Tuning a minibinder against a flavodoxin-like protein

The target is a flavodoxin-like domain-containing protein from Nocardioides.

Target sequence: MSRQVPSALVVYESLFDNTAQVAHAITRGLRDAGFEAHSVPVTSLASTGPVSVDLLLLGAPTHAFSLSRPASRAGAVRQGAPPDRARIGAREWISHVGPGRFGTTLAAVFDTRVARVRGWPLAAGTTAGRLLHRRGFRLLRKPAAFLVDGTQGPLLPGEEARAERWGQLIGAACRDELERAA

Starting minibinder: MYDEIERERDELLEDVESNPELQQIALFLIDEYIAEHGDEMISEEDALEILRAAIKKLMKKHGGKYGRFRR

Every structure and binding effect described here comes from computation, and none has been measured.

Step 1. What does Ala47Leu, in the binder's third helix, do to the starting design?

Result: The variant is a poorer predicted binder, so the start remains the running best. Ala47 nestles against the target's Trp120, Pro121 and Leu122. With leucine there, the binder cannot be placed reliably on the target, which suggests that this loop leaves room for little more than a methyl group.

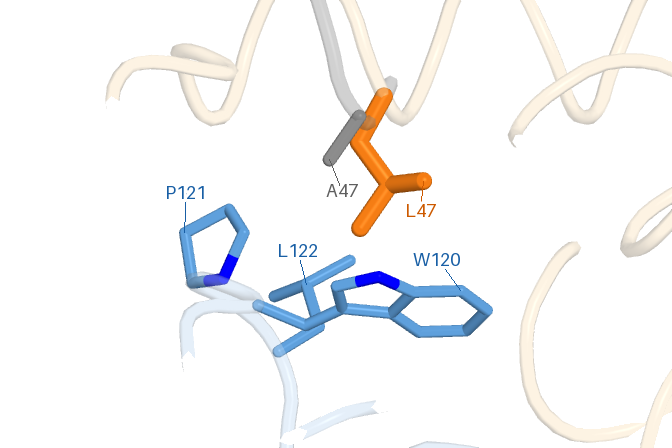
Ala47Leu beside target Trp120, Pro121 and Leu122, with the old side chain gray, the new one orange and the target's residues blue. Dashes in these pictures mark polar contacts in a single prediction; only those that persist from model to model count as bonds in the text.

Step 2. What about Leu27Glu in the second helix, together with Asp39Ser in the following loop?

Result: Computed binding is about the same, and neither mutation is kept. Leu27 rests on the target's Phe65, which glutamate only grazes. Serine gives up Asp39's salt bridge to target Arg118 and its backbone hydrogen bond to Gly119. The contacts do not explain why these losses cost so little.

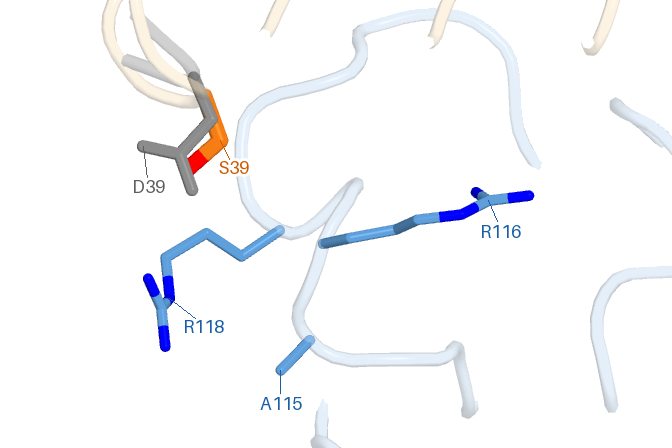
Asp39Ser, shown with target Ala115, Arg116 and Arg118.

Step 3. How does Tyr2Asp, at the start of the first helix, fare?

Result: Predicted binding hardly moves, and tyrosine stays. Its ring lies against the target's Arg134, while aspartate finds no lasting partner, so this contact appears dispensable.

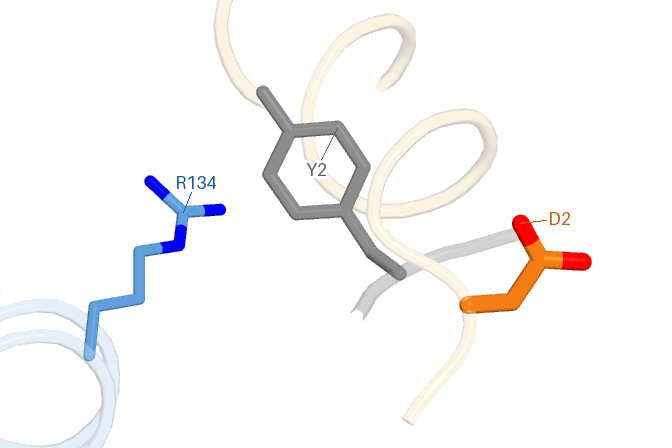
Tyr2Asp and the target's Arg134.

Step 4. What happens when Glu44Gln and Ala47Met enter the third helix together?

Result: Computed binding goes down, and the pair is dropped. Glu44 forms a salt bridge with target Arg130 and touches Leu122, but the variant has no dependable bound structure to compare. Either the lost charge or crowding at position 47 could be responsible.

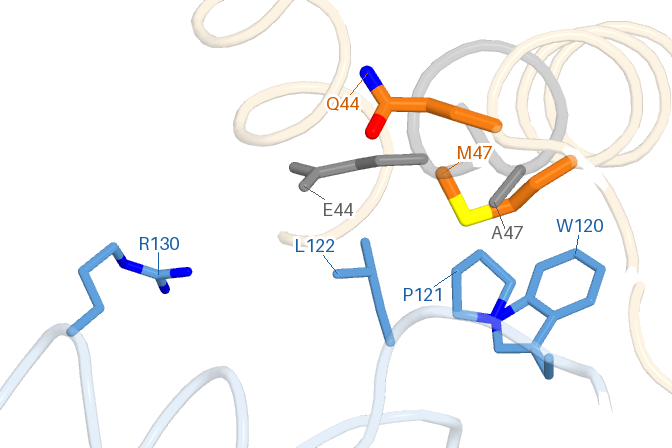
Glu44Gln and Ala47Met with target Trp120, Pro121, Leu122 and Arg130.

Step 5. What is the effect of Ala26Met in the second helix?

Result: This mutation is predicted to stabilize the complex, and the variant becomes the running best. Alanine reaches only the target's Phe65, whereas methionine reaches Trp120 as well. Its long, flexible, nonpolar side chain probably fills space beside these aromatic rings, though contacts also shift in the binder's first helix and loop.

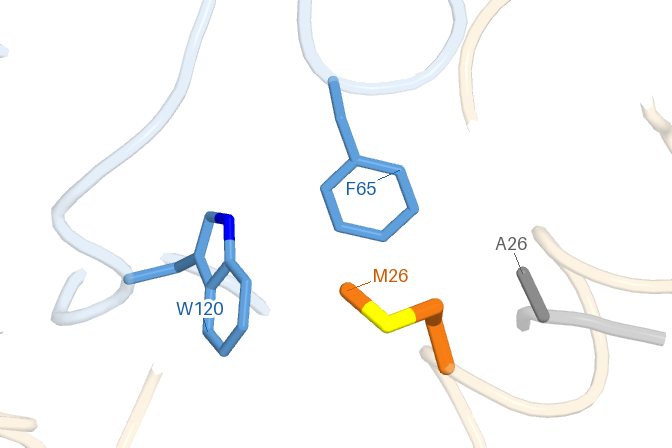
Ala26Met with target Phe65 and Trp120.

Step 6. With Met26 in place, what does Ala47Phe do?

Result: It makes a poorer predicted binder, so Ala47 stays. Phenylalanine touches the target's Phe65 and Leu122 in addition to Trp120 and Pro121, but the binder's Met26 loses its contact with Trp120. Every variant with a larger residue at 47 has fallen behind, suggesting that bulk here disturbs the surrounding fit even when it adds contacts.

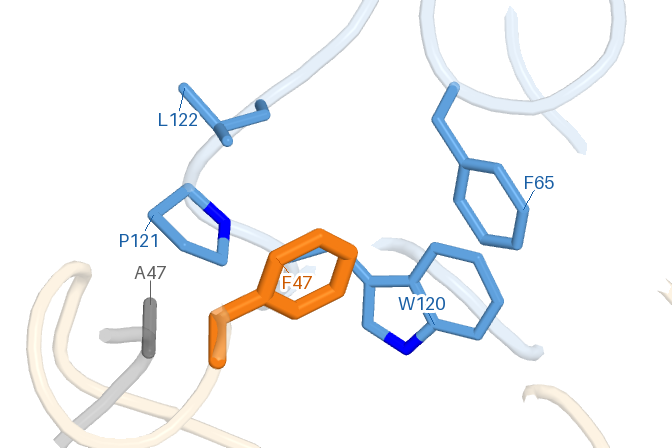
Ala47Phe among target Phe65, Trp120, Pro121 and Leu122.

Step 7. Do Arg9Lys in the first helix and Lys65Arg in a loop near the binder's end make a difference?

Result: Computed binding is essentially level, and the running best stands. Arg9 leans on target Leu122 and sits near the similarly charged Arg130. Lysine keeps that positive charge and only brushes Leu122. Binder position 65 has no persistent target contact with either side chain.

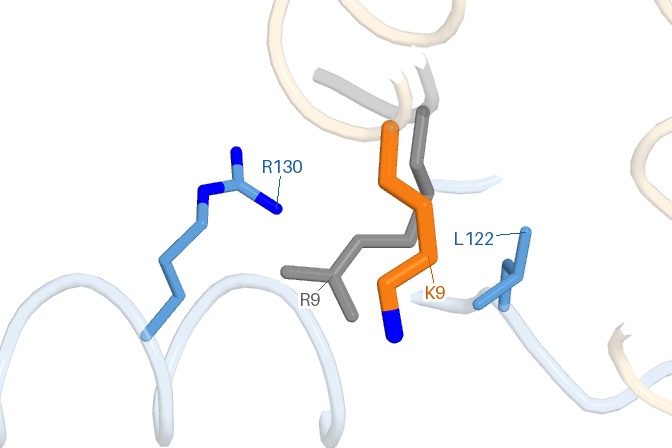
Arg9Lys with target Leu122 and Arg130.

Step 8. How does the complex respond to Asp31Ser in the second helix?

Result: The mutation is predicted to destabilize it and is left behind. Aspartate's salt bridge to target Arg116 becomes a hydrogen bond from serine, and the binder's Glu40 also loses its salt bridge to target Arg118. A neutral hydroxyl seems a poor substitute for a negative charge beside this arginine-rich loop.

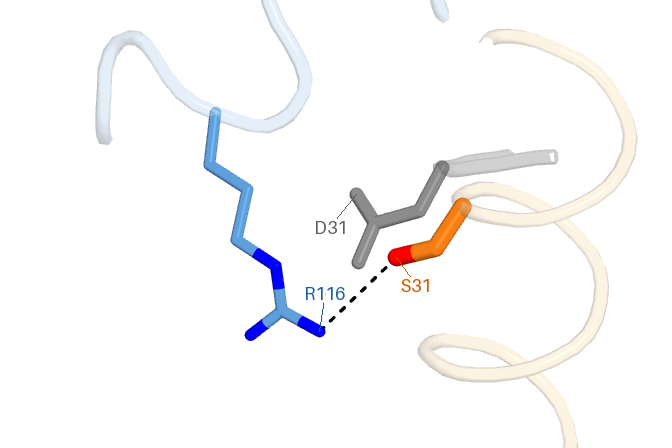
Asp31Ser and the target's Arg116.

Step 9. What comes of Ser18Asn in the first helix plus Met41Asp in the loop before the third?

Result: Computed binding goes up, and both mutations join the running best. Position 18 makes no regular target contact before or after, and Asp41 gives up methionine's contact with target Gly119. Elsewhere, the binder's Glu6 gains salt bridges to target Arg130 and Arg134, while its Asp10 loses the bridge to Arg130. Extra negative charge may suit this positive site, but no direct contact explains the gain, and neither mutation can be credited alone.

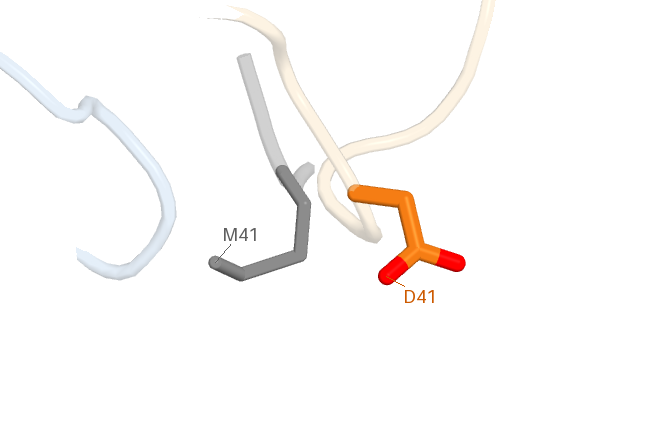
Met41Asp, with the old binder laid onto the new pose and no target residue near enough to draw.

Step 10. Where does Phe28Glu, in the second helix, leave the design?

Result: The variant is a better predicted binder and takes over as the running best. Both side chains merely skim the target's Arg116, so local contacts offer little explanation. Other salt bridges come and go, with binder Glu40 gaining one to target Arg118. Longer-range attraction to the target's arginines is a plausible contributor.

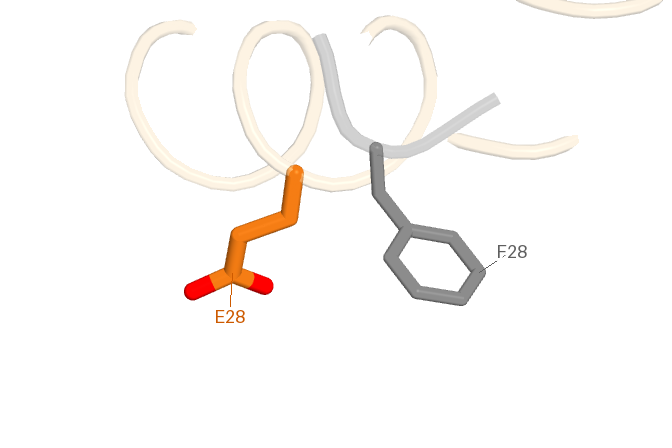
Phe28Glu, with no target residue close enough to be shown.

Step 11. What does Leu51Met do in the third helix?

Result: There is no clear change in predicted binding, and leucine is retained. Both residues lie against the target's Trp120, so one medium-sized nonpolar side chain can apparently stand in for the other.

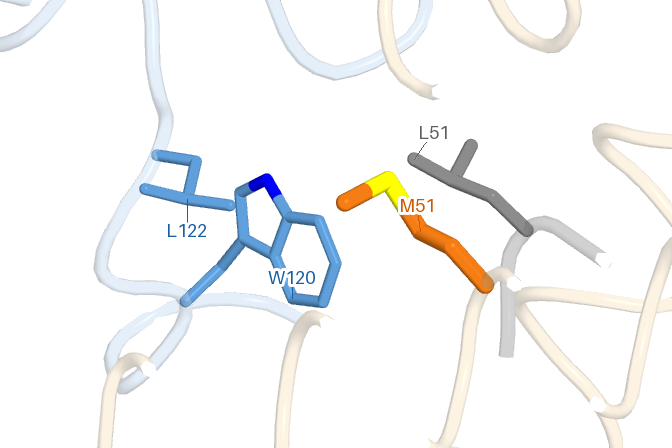
Leu51Met with target Trp120 and Leu122.

Step 12. And Glu6Asp, in the first helix?

Result: Computed binding holds roughly steady, so Glu6 remains. The shorter aspartate loses the salt bridge to target Arg134, while the binder's Tyr2 settles against that arginine. The bridge may be worth little, or the tyrosine may make up for it.

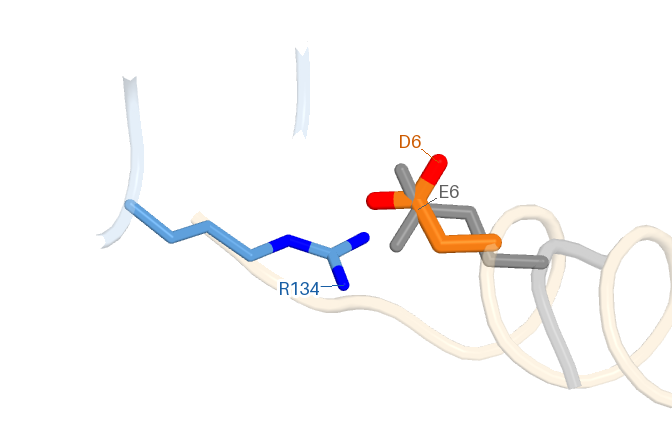
Glu6Asp and the target's Arg134.

Step 13. How does Leu27Lys in the second helix compare with the running best?

Result: It is a far poorer predicted binder and is discarded. Leucine sits against target Phe65 and Arg116, while lysine leaves Phe65 and scarcely meets Arg116. The binder's Glu44 also loses its hold on target Pro121 and Arg130. Since glutamate at 27 is tolerated in step 2, albeit alongside another mutation in an earlier design, positive charge near Arg116 is a likelier cause than lost nonpolar contact alone.

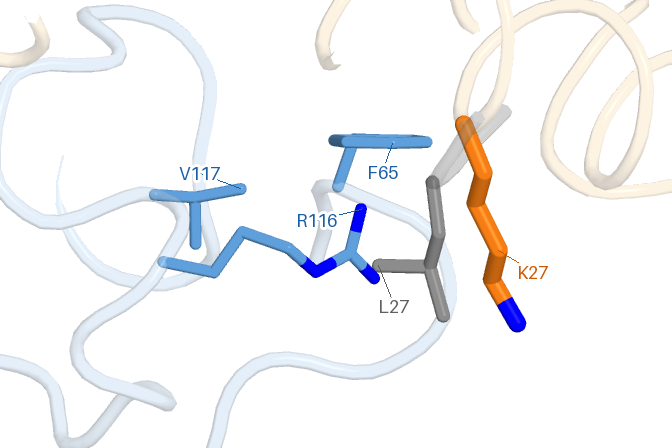
Leu27Lys with target Phe65, Arg116 and Val117.

Step 14. What follows from Leu51Arg in the third helix?

Result: Computed binding goes down sharply, and Leu51 stays. Arginine fails to keep the contact with target Trp120 that both leucine and methionine make, and binder Glu44 loses its salt bridge to target Arg130. The position seems to need a nonpolar surface, and a positive charge probably adds to the mismatch.

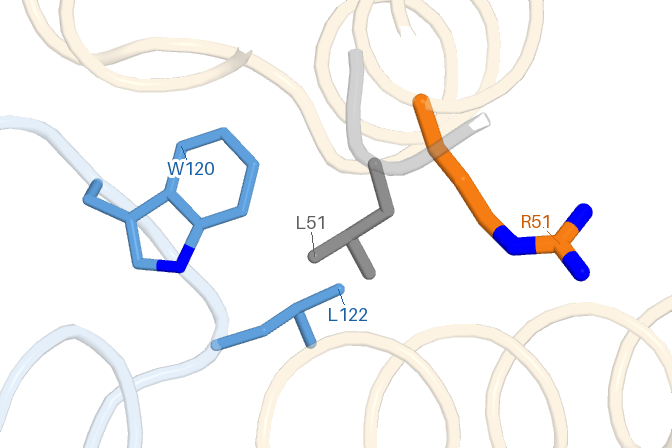
Leu51Arg with target Trp120 and Leu122.

Step 15. What about Ile42Trp, in the loop before the third helix?

Result: This mutation is predicted to destabilize the complex greatly, and it is not kept. Ile42 touches target Pro121 and makes a hydrogen bond from its own backbone to that of target Gly119. Tryptophan spreads over Gly119, Trp120 and Pro121 but loses that bond, although binder Asp39 picks up one to Gly119. The large ring may push the two loops out of their close alignment.

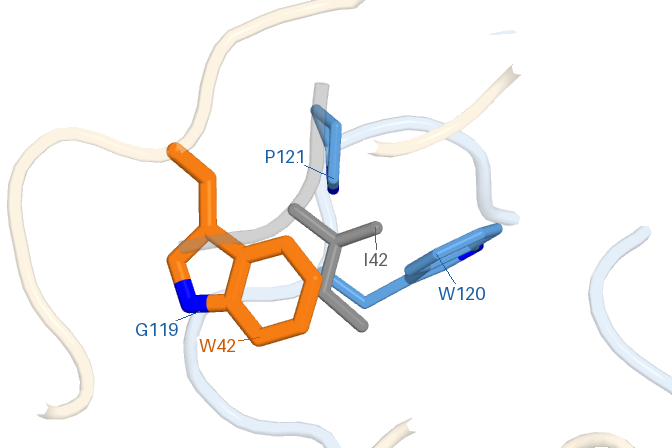
Ile42Trp with target Gly119, Trp120 and Pro121.

Step 16. What happens with Leu27Phe in the second helix and Glu40Asp in the loop?

Result: The two designs are about equal as predicted binders, and the running best is unchanged. Phenylalanine keeps leucine's contacts with target Phe65 and Arg116 and adds Val117, while Asp40 preserves the salt bridge to target Arg118. Each mutation conserves the chemistry of its position, which probably explains the tie.

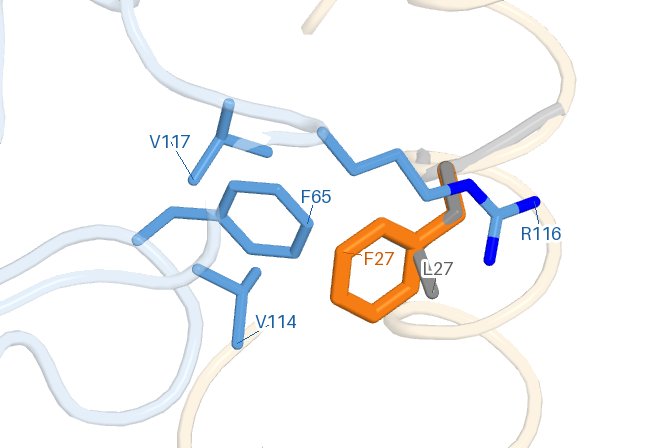
Leu27Phe with target Phe65, Val114, Arg116 and Val117.

Step 17. How does Arg9Glu, in the first helix, turn out?

Result: Computed binding goes up, and the mutation is carried forward. Glutamate keeps the contact with target Leu122 and forms a salt bridge with Arg130, where arginine faces a like charge. The binder's Glu6 also engages Arg130, and its Leu13 gains contact with target Phe65. Given that the lysine variant in step 7 makes no difference, turning repulsion into attraction is the likely reason.

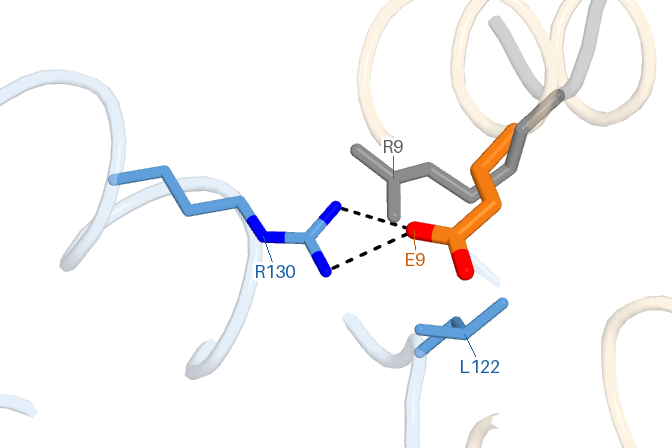
Arg9Glu with target Leu122 and Arg130.

Step 18. What does Glu14Gln do in the first helix?

Result: Predicted binding stays much the same, and Glu14 is retained. Glutamine still lies along the target's Arg69 but cannot form glutamate's salt bridge, suggesting that this charge pair contributes little.

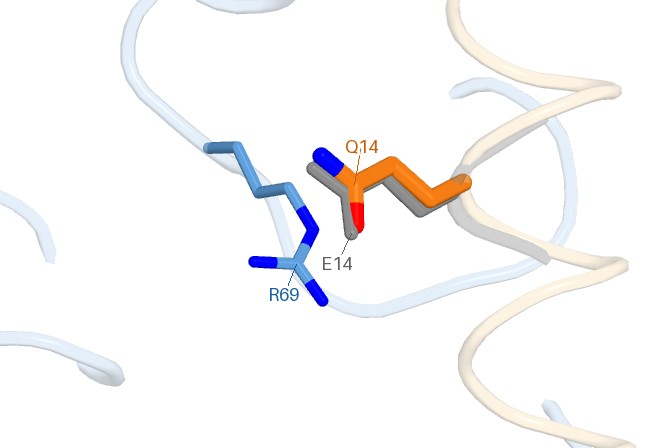
Glu14Gln and the target's Arg69.

The best design of the series is the one from step 17. It carries Arg9Glu, Ser18Asn, Ala26Met, Phe28Glu and Met41Asp, and it is a far better predicted binder than the start, with a confidently modelled interface.

Final minibinder: MYDEIEREEDELLEDVENNPELQQIMLELIDEYIAEHGDEDISEEDALEILRAAIKKLMKKHGGKYGRFRR

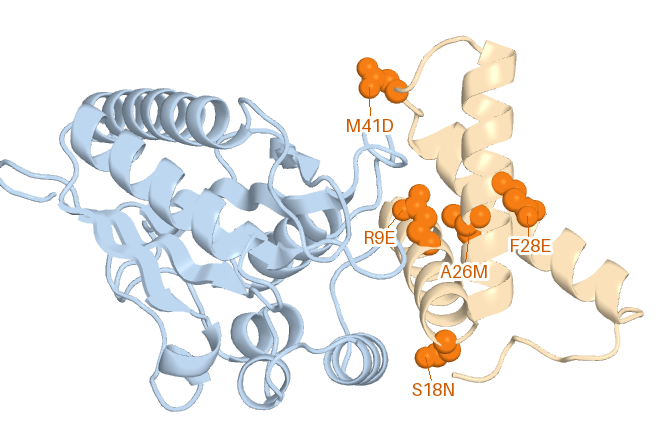
The whole final complex, with the target pale blue, the binder pale orange and the side chains that differ from the start as orange spheres.

The predictions favor a closely fitted nonpolar center over the target's Phe65, Trp120, Pro121 and Leu122. The binder supplies it through Leu13, Val16, Met26, Leu27, Ile30, Ile42, Ala47 and Leu51, though 13, 16 and 30 are never varied here. Size needs judging at each position. Methionine outdoes alanine at 26, while alanine fares best at 47. Leucine or methionine serves at 51, and leucine or phenylalanine at 27. Isoleucine at 42 allows the backbone hydrogen bond to target Gly119.

Around that center, the predictions favor acidic side chains facing the target's arginines, most clearly binder Glu9 opposite Arg130 and binder Asp31 opposite Arg116. The binder's Glu40 and Glu44 add further salt bridges, and glutamate at 28 helps with almost no direct contact, whereas the bridges from positions 6 and 14 can each be lost at little computed cost. The things to avoid are bulk at 42 or 47, loss of the negative charge at 31, and positive charge at 9, 27 or 51.